The target is the bacterial small ribosomal subunit protein bS20, with the sequence: MANHKSAKKRAKQNLVRRQRNRSVKSTLKTLEKKLRAAKASGDDATMELMRQNQSALQKASQKGIIHKNTASRKISRLSKLVHA

The starting binder is a nanobody, with the sequence: EVQLLESGGGLVQPGGSLRLSCAASGFTEDDLVMSWVRQAPGKGPEWVSGIFFDDNFTYYADSVKGRFTISRDNSKNTLYLQMNSLRAEDTAVYYCAKYERSRRRKKLVIYRGQGTLVTVSS

The predicted pose of the binder on its target:
């Protein structure tokens, strides 16, 4: 009885967590696209979008949604792009 | 009026250290980022490091991570680059750059100083 209820609760929690992880990864992709577009047009939002990308990547890494090395590499690549 | 003046360059042996300074004026609330950019002889500009004005978050190119440190002294309006473990490939003219928002034109505006030469040679 307790094991059945605990397993049901854990399964629901895992589904919610997976959905949040997918949402975060989708948001990261959207933020990168916006940044690349802003840089290409010289938009005044470019540095604000860079800050949003850097923050979102670090937060996703801290939560284990993406690997630390993946976040570090992407921040560096986007920084080089933005500052070119 | 924005003014950026780099100093601290010179000749240093591999493995040595230098500290660059950028005396800066003309800051406004539209200032977003300062950075260091370098240009080696015969090459295009290469971004080195940046710092956000709002919280002094620092970030670096992969080629300099762990060797270079960017910092600011708000009381003196000065940007620094501490360069350690210097290598021949670090030889370049180093420029201080400021990135600010032109709200009227909705464009990013970049100011750059005249640069300071760093030569790393045996």
């Amino acid at each position: 009885m307790a094991n059945h209820k605990s397993a049901k609760k854990r399964a629901k929690q895992n589904l919610v967590r997976r959905q949040r992880n997918r949402s975060v990864k989708s948001t990261l992709k959207t933020l990168e696209k916006k940044l690349r577009a802003a840089k290409a047009s010289g938009d005044d939002a470019t540095m604000e979008l860079m800050r949003q990308n850097q923050s979102a990547l670090q937060k996703a890494s801290q939560k284990g949604i993406i690997h630390k090395n993946t976040a570090s590499r992407k921040i560096s690549r986007l920084s080089k792009l933005v500052h070119a | 009026e924005v003014q950026l003046l780099e100093s601290g360059g010179g000749l240093v042996q591999p493995g040595g250290s230098l500290r660059l300074s950028c005396a800066a004026s003309g800051f406004t609330e539209d200032d977003l980022v300062m950075s260091w950019v370098r240009q080696a002889p015969g090459k295009g500009p290469e971004w080195v490091s940046g710092i956000f004005f709002d919280d002094n978050f620092t970030y670096y190119a992969d080629s300099v991570k762990g060797r270079f440190t960017i910092s600011r002294d708000n009381s003196k309006n000065t940007l620094y680059l501490q360069m350690n473990s210097l290598r021949a490939e670090d030889t370049a003219v180093y420029y201080c750059a400021k990135y600010e928002r032109s709200r009227r034109r909705k464009k990013l505006v970049i100011y750059r100083g005249q640069g300071t030469l760093v030569t790393v040679s045996s």

Residues are numbered sequentially along each chain rather than by an antibody scheme. All structures and effects on binding are a model's predictions, presumably reasonable but not measured.

The site comprises two helical stretches of the target and the loop from Gly42 to Asp44. The binder's CDR3 runs along this loop and, together with CDR1, meets target Met47. CDR2 covers the target helix from Met50 to Gln58, while binder Trp47, Tyr59, Lys65 and Tyr99 reach the stretch from Ser72 to His83. Each design is made from, and compared with, the best one so far, termed the baseline.

The first design carries Val33Gln in CDR1, where valine rests against target Met47. Computed binding is weaker. No reliable pose emerges, but a longer, polar amide plausibly suits the hydrophobic methionine less well than compact valine does.

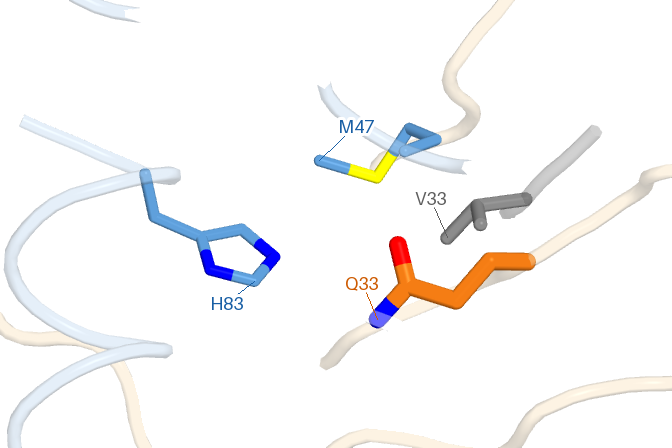
Val33Gln near target Met47 and His83, with the old side chain in gray, the new in orange and target residues in blue. These views use one predicted model apiece and draw its polar contacts as dashes; the text follows the consensus of the predictions, so the two can differ.

Val33Tyr is next paired with Lys106Arg in CDR3, altering both the contact with target Met47 and a residue whose backbone hydrogen-bonds to that of target Asp44. The complex is predicted to form less readily. Its geometry is uncertain, and although tyrosine may crowd the methionine, this design cannot separate the two mutations.

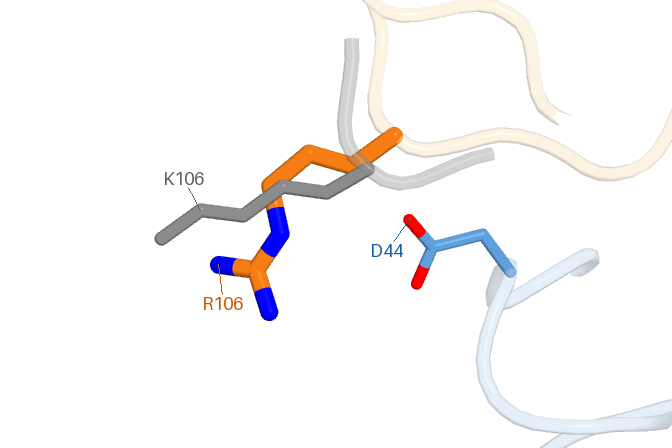
Lys106Arg beside target Asp44.

Lys107Gly removes a CDR3 side chain that hydrogen-bonds to the backbone of target Ser41. Predicted affinity turns out lower. The binder cannot be placed with confidence; loss of the bond and added loop flexibility are both possible causes.

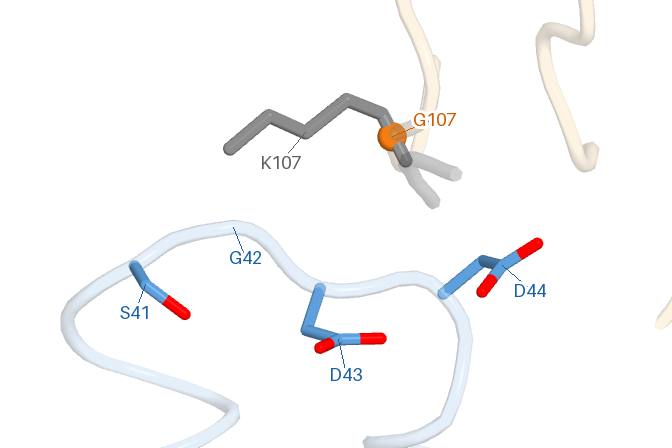
Lys107Gly with target residues Ser41 to Asp44.

Consider Leu108His, at a CDR3 leucine that lies against target Met47 and pairs its backbone with target Gly42. The mutation greatly worsens modelled binding and leaves no dependable pose. Polar histidine probably makes a poor partner for the methionine, and may unsettle the backbone pairing as well.

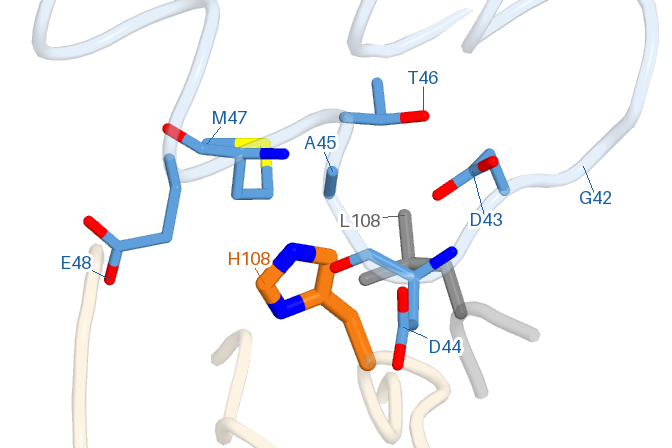
Leu108His with target residues Gly42 to Glu48.

Another design combines Leu32Thr, at a CDR1 contact with target Met47, and Lys106Arg, at the backbone bond to target Asp44. With both in place, the target is predicted to be engaged better than by the baseline, and both are carried forward. Thr32 makes no persistent contact, Arg106 keeps the backbone bond, and binder Arg101 gains a salt bridge to Asp44 and a hydrogen bond to its backbone. A firmer hold on the target loop may explain the gain, though this comparison credits neither mutation alone.

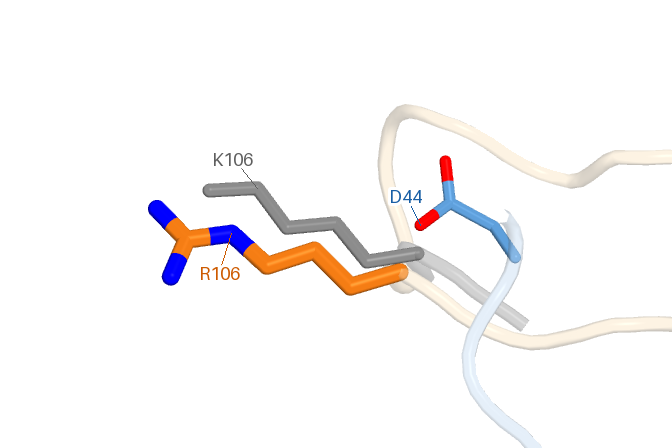
Lys106Arg, from the design that includes Leu32Thr, beside target Asp44.

Asp54Arg reverses the charge of a CDR2 residue that lies against target Arg51 and forms a salt bridge with it. The mutation pushes predicted binding upward and joins the baseline. Arg54 has no lasting target partner, but binder Phe57 now contacts Arg51, while binder Tyr99 loses touch with target Met47. The old salt bridge appears dispensable, perhaps because binder Asp55 already supplies one and the aromatic ring offers Arg51 useful packing.

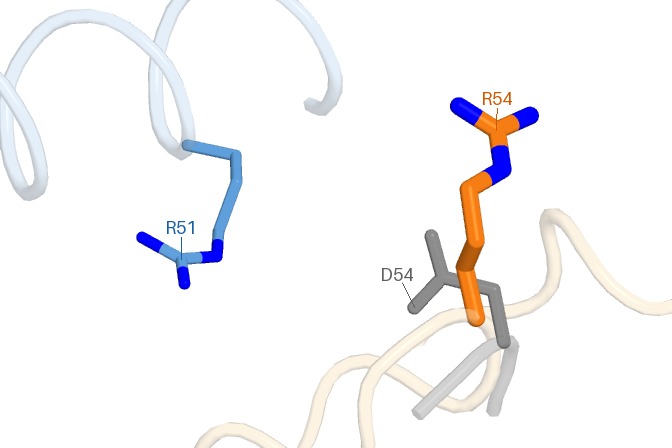
Asp54Arg beside target Arg51.

Arg101Ser shortens the CDR3 residue that holds target Asp44 through packing, a salt bridge and a hydrogen bond to its backbone. The computed result is much weaker binding, with no trustworthy pose. Serine presumably lacks both the reach and the positive charge that this acidic patch calls for.

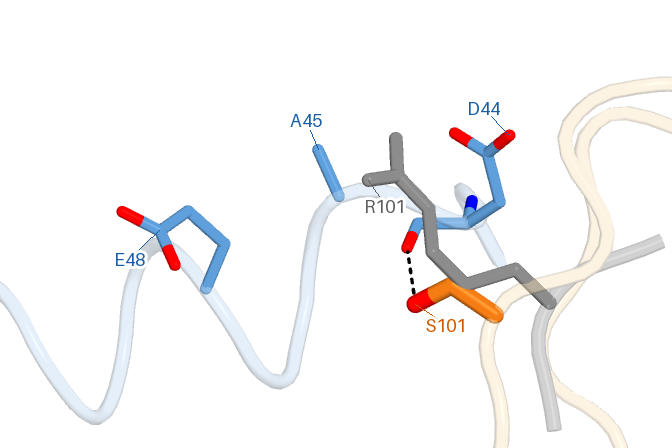
Arg101Ser with target Asp44, Ala45 and Glu48.

In CDR2, Phe57Thr replaces a ring lying across target Arg51, Gln54 and Gln58. Upon this mutation, the complex is expected to form far less readily. The new contacts are unresolved, but a small, branched side chain is unlikely to cover these long residues along the helix as a flat ring does.

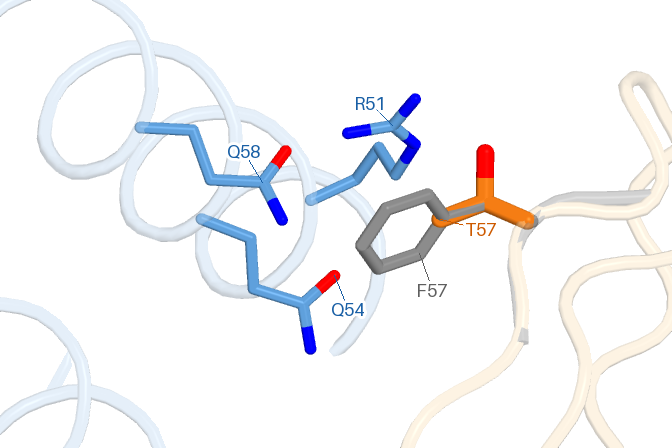
Phe57Thr, superposed on the baseline pose, with target Arg51, Gln54 and Gln58.

Arg106Tyr places an aromatic residue where the binder's main chain bonds to that of target Asp44. Modelled affinity proves far lower, and no convincing arrangement is found. A backbone contact alone does not explain this, although a flexible, positive side chain may be preferred near target Asp43 and Asp44.

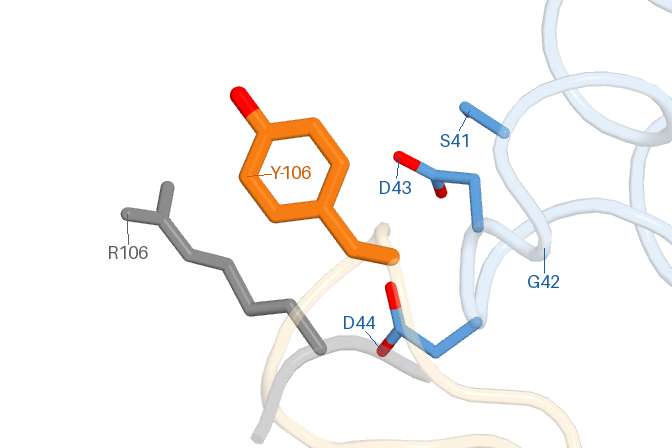
Arg106Tyr, superposed on the baseline pose, with target Ser41 to Asp44.

Tyr99Leu alters a CDR3 residue that both leans on target His83 and hydrogen-bonds to it. It severely worsens predicted binding, leaving the binder's placement uncertain. Leucine remains hydrophobic but has neither ring nor hydroxyl, suggesting that the histidine needs more than a nonpolar neighbour.

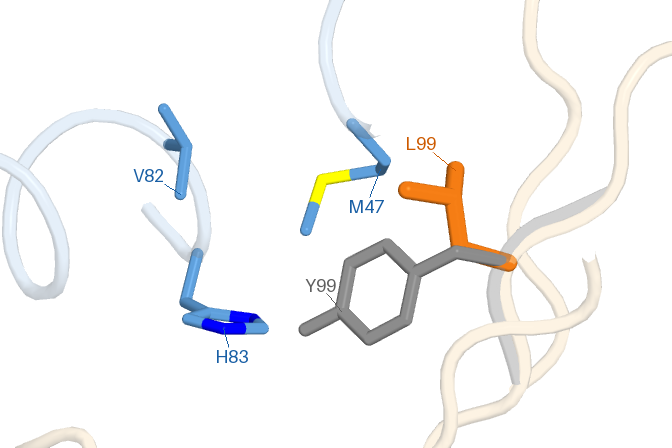
Tyr99Leu, superposed on the baseline pose, with target Met47, Val82 and His83.

Lys107Asn substitutes a short amide for the lysine that bonds to the backbone of target Ser41. With asparagine in place, the modelled binder engages the target far worse than the baseline does, and has no well-defined pose. Taken with the glycine variant, this suggests that lysine's length or charge matters, since the ability to donate a hydrogen bond is not enough.

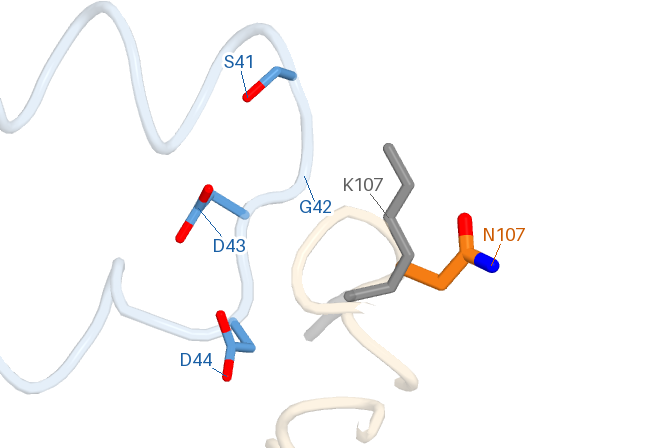
Lys107Asn, superposed on the baseline pose, with target Ser41 to Asp44.

Ser35Thr adds a methyl group to a CDR1 residue that only grazes target His83. It moves computed binding upward and is retained. Thr35 remains marginal to the histidine, but binder Tyr99 regains its contact with target Met47. The benefit may therefore be indirect, with threonine helping to position the tyrosine.

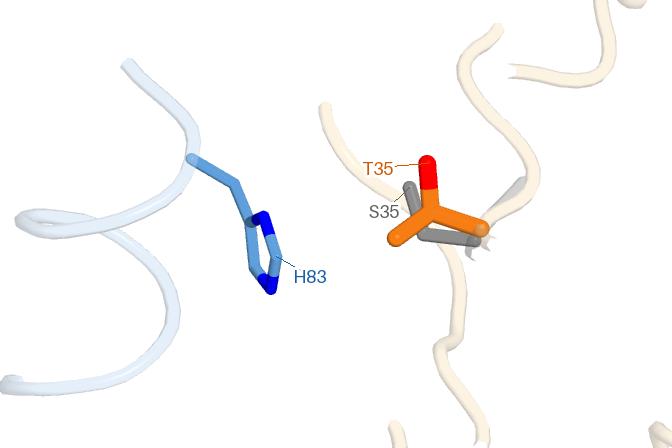
Ser35Thr beside target His83.

Tyr59Thr removes a CDR2 ring that sits against target Ser79 and His83 and hydrogen-bonds to the latter. Much weaker binding is computed. Thr59 merely brushes target Gln54 and Ser79, and although binder Thr35 now rests on His83, binder Asp62 loses a hydrogen bond to target Ser76. Threonine seems too short to put its hydroxyl where tyrosine does.

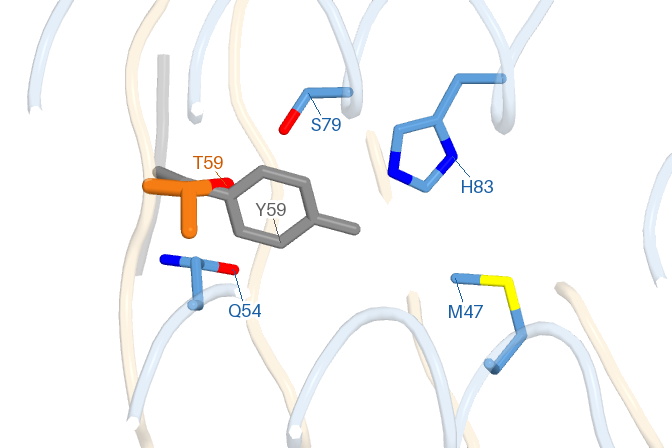
Tyr59Thr with target Met47, Gln54, Ser79 and His83.

Arg106Lys restores the original residue at the backbone bond to target Asp44. The complex is predicted to form about as readily, and the baseline keeps arginine. The bond persists, so either long, positive side chain appears adequate. By inference, the earlier paired gain owes more to Leu32Thr, although the surrounding sequence has since changed.

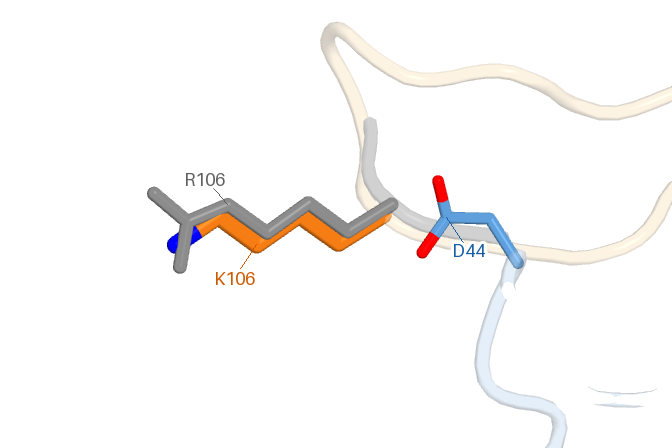
Arg106Lys beside target Asp44.

Thr35Tyr and Tyr59Ser together enlarge a residue at the fringe of target His83 and shrink the one covering target Ser79 and His83. Expected affinity comes out far lower, and the contacts cannot be assigned reliably. A ring at position 35 apparently does not replace the one at 59, though each mutation's share is unclear.

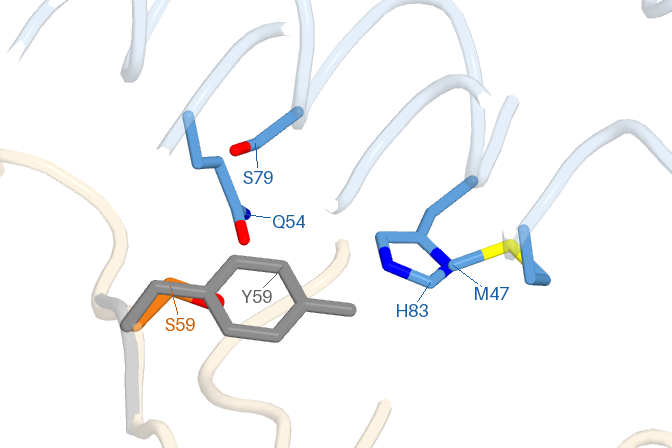
Tyr59Ser in the double variant, superposed on the baseline pose, with target Met47, Gln54, Ser79 and His83.

Now consider Tyr59Ser alone, which removes the same ring from target Ser79 and His83. It sharply worsens modelled binding. Ser59 hydrogen-bonds to target Gln54 instead, binder Thr35 settles against His83, and binder Arg101 loses its salt bridge to target Glu48. Losing this tyrosine thus suffices for a large decline, probably because a small polar residue cannot replace its packing.

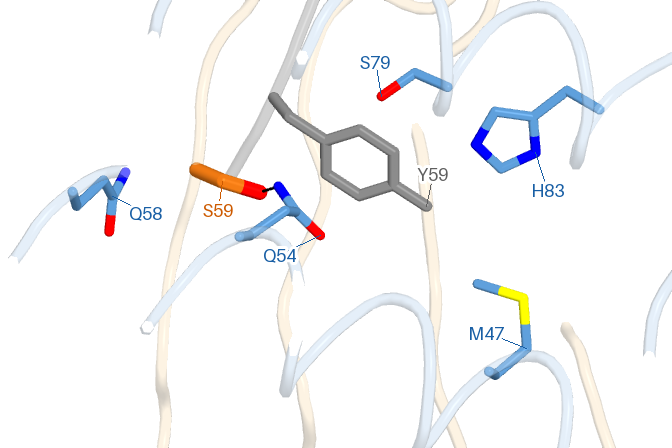
Tyr59Ser with target Met47, Gln54, Gln58, Ser79 and His83.

Phe52Asp introduces a carboxylate where a CDR2 ring nestles among target Met47, Met50, Arg51 and Gln54. In the prediction, the target is engaged far worse than by the baseline, and no secure pose results. Despite the nearby arginine, giving up the ring and burying a charge beside methionines is likely to be costly.

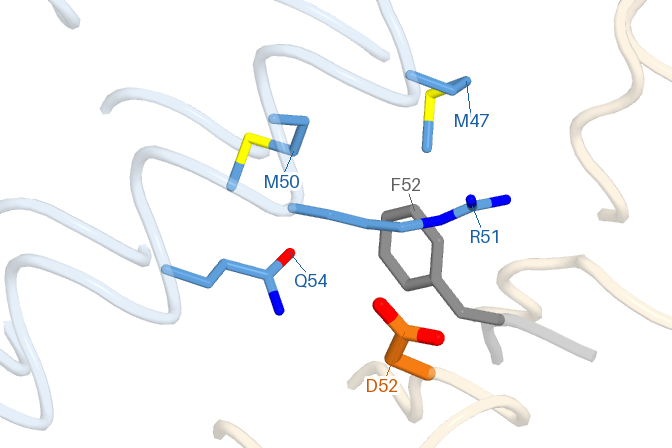
Phe52Asp with target Met47, Met50, Arg51 and Gln54.

Val33Phe, at the contact with target Met47, is combined with Arg103Gly, at a CDR3 residue that only skims target Asp44. The pair drives predicted binding steeply downward and leaves the geometry undetermined. Crowding at position 33 would agree with the earlier variants there, but glycine could also loosen CDR3, so neither mutation can be singled out.

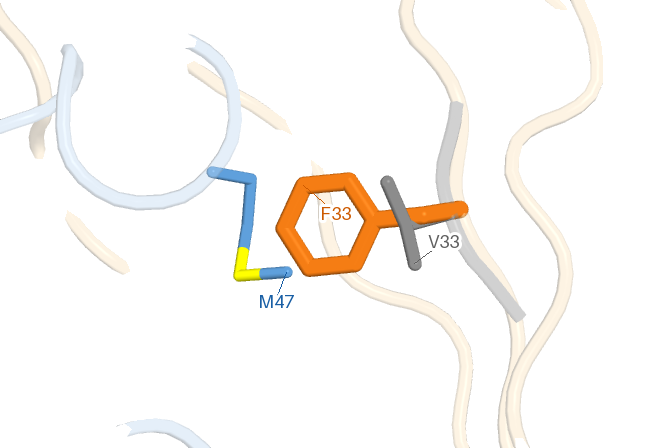
Val33Phe, superposed on the baseline pose, beside target Met47.

The best design overall carries Leu32Thr, Ser35Thr, Asp54Arg and Lys106Arg. It has a confidently modelled interface and is predicted to bind far better than the starting nanobody. Its sequence is: EVQLLESGGGLVQPGGSLRLSCAASGFTEDDTVMTWVRQAPGKGPEWVSGIFFRDNFTYYADSVKGRFTISRDNSKNTLYLQMNSLRAEDTAVYYCAKYERSRRRRKLVIYRGQGTLVTVSS

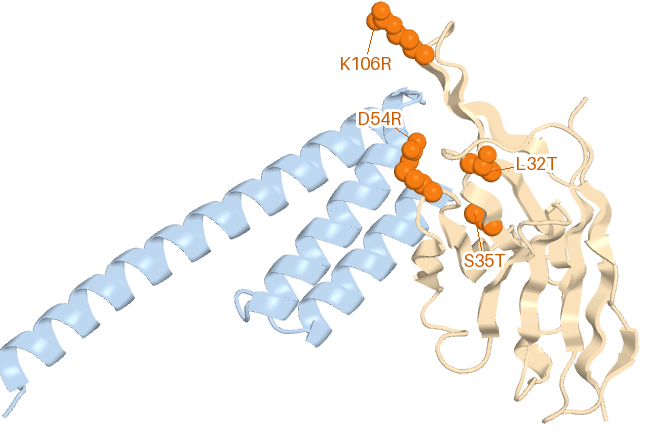
The whole final complex, with the target in pale blue, the binder in pale orange and side chains that differ from the start as orange spheres.

Over the target's helices, the predictions favor aromatic side chains: binder Phe52 against Met47 and Met50, Phe57 across Arg51, Gln54 and Gln58, and Tyr59 and Tyr99 both packing against and hydrogen-bonding to His83. Aliphatic Val33 and Leu108 complete the binder's cover of target Met47. Around the acidic target loop they favor long, positive residues, with binder Arg101 pairing with Asp44 and Glu48, Lys107 reaching Ser41, and either lysine or arginine at 106. The backbones of binder residues 106 and 108 bond directly to that loop.

The predicted gains involve positions that end up with little direct contact, namely threonine at 32 and 35 and arginine at 54, and appear to act through other binder residues. A second acid beside binder Asp55 seems unnecessary for target Arg51. The changes to avoid, on these predictions, are replacing the interface rings with smaller side chains, putting polar or charged residues at 33, 52 or 108, removing the positive side chains at 101, 106 or 107 and, less certainly, adding bulk at 33.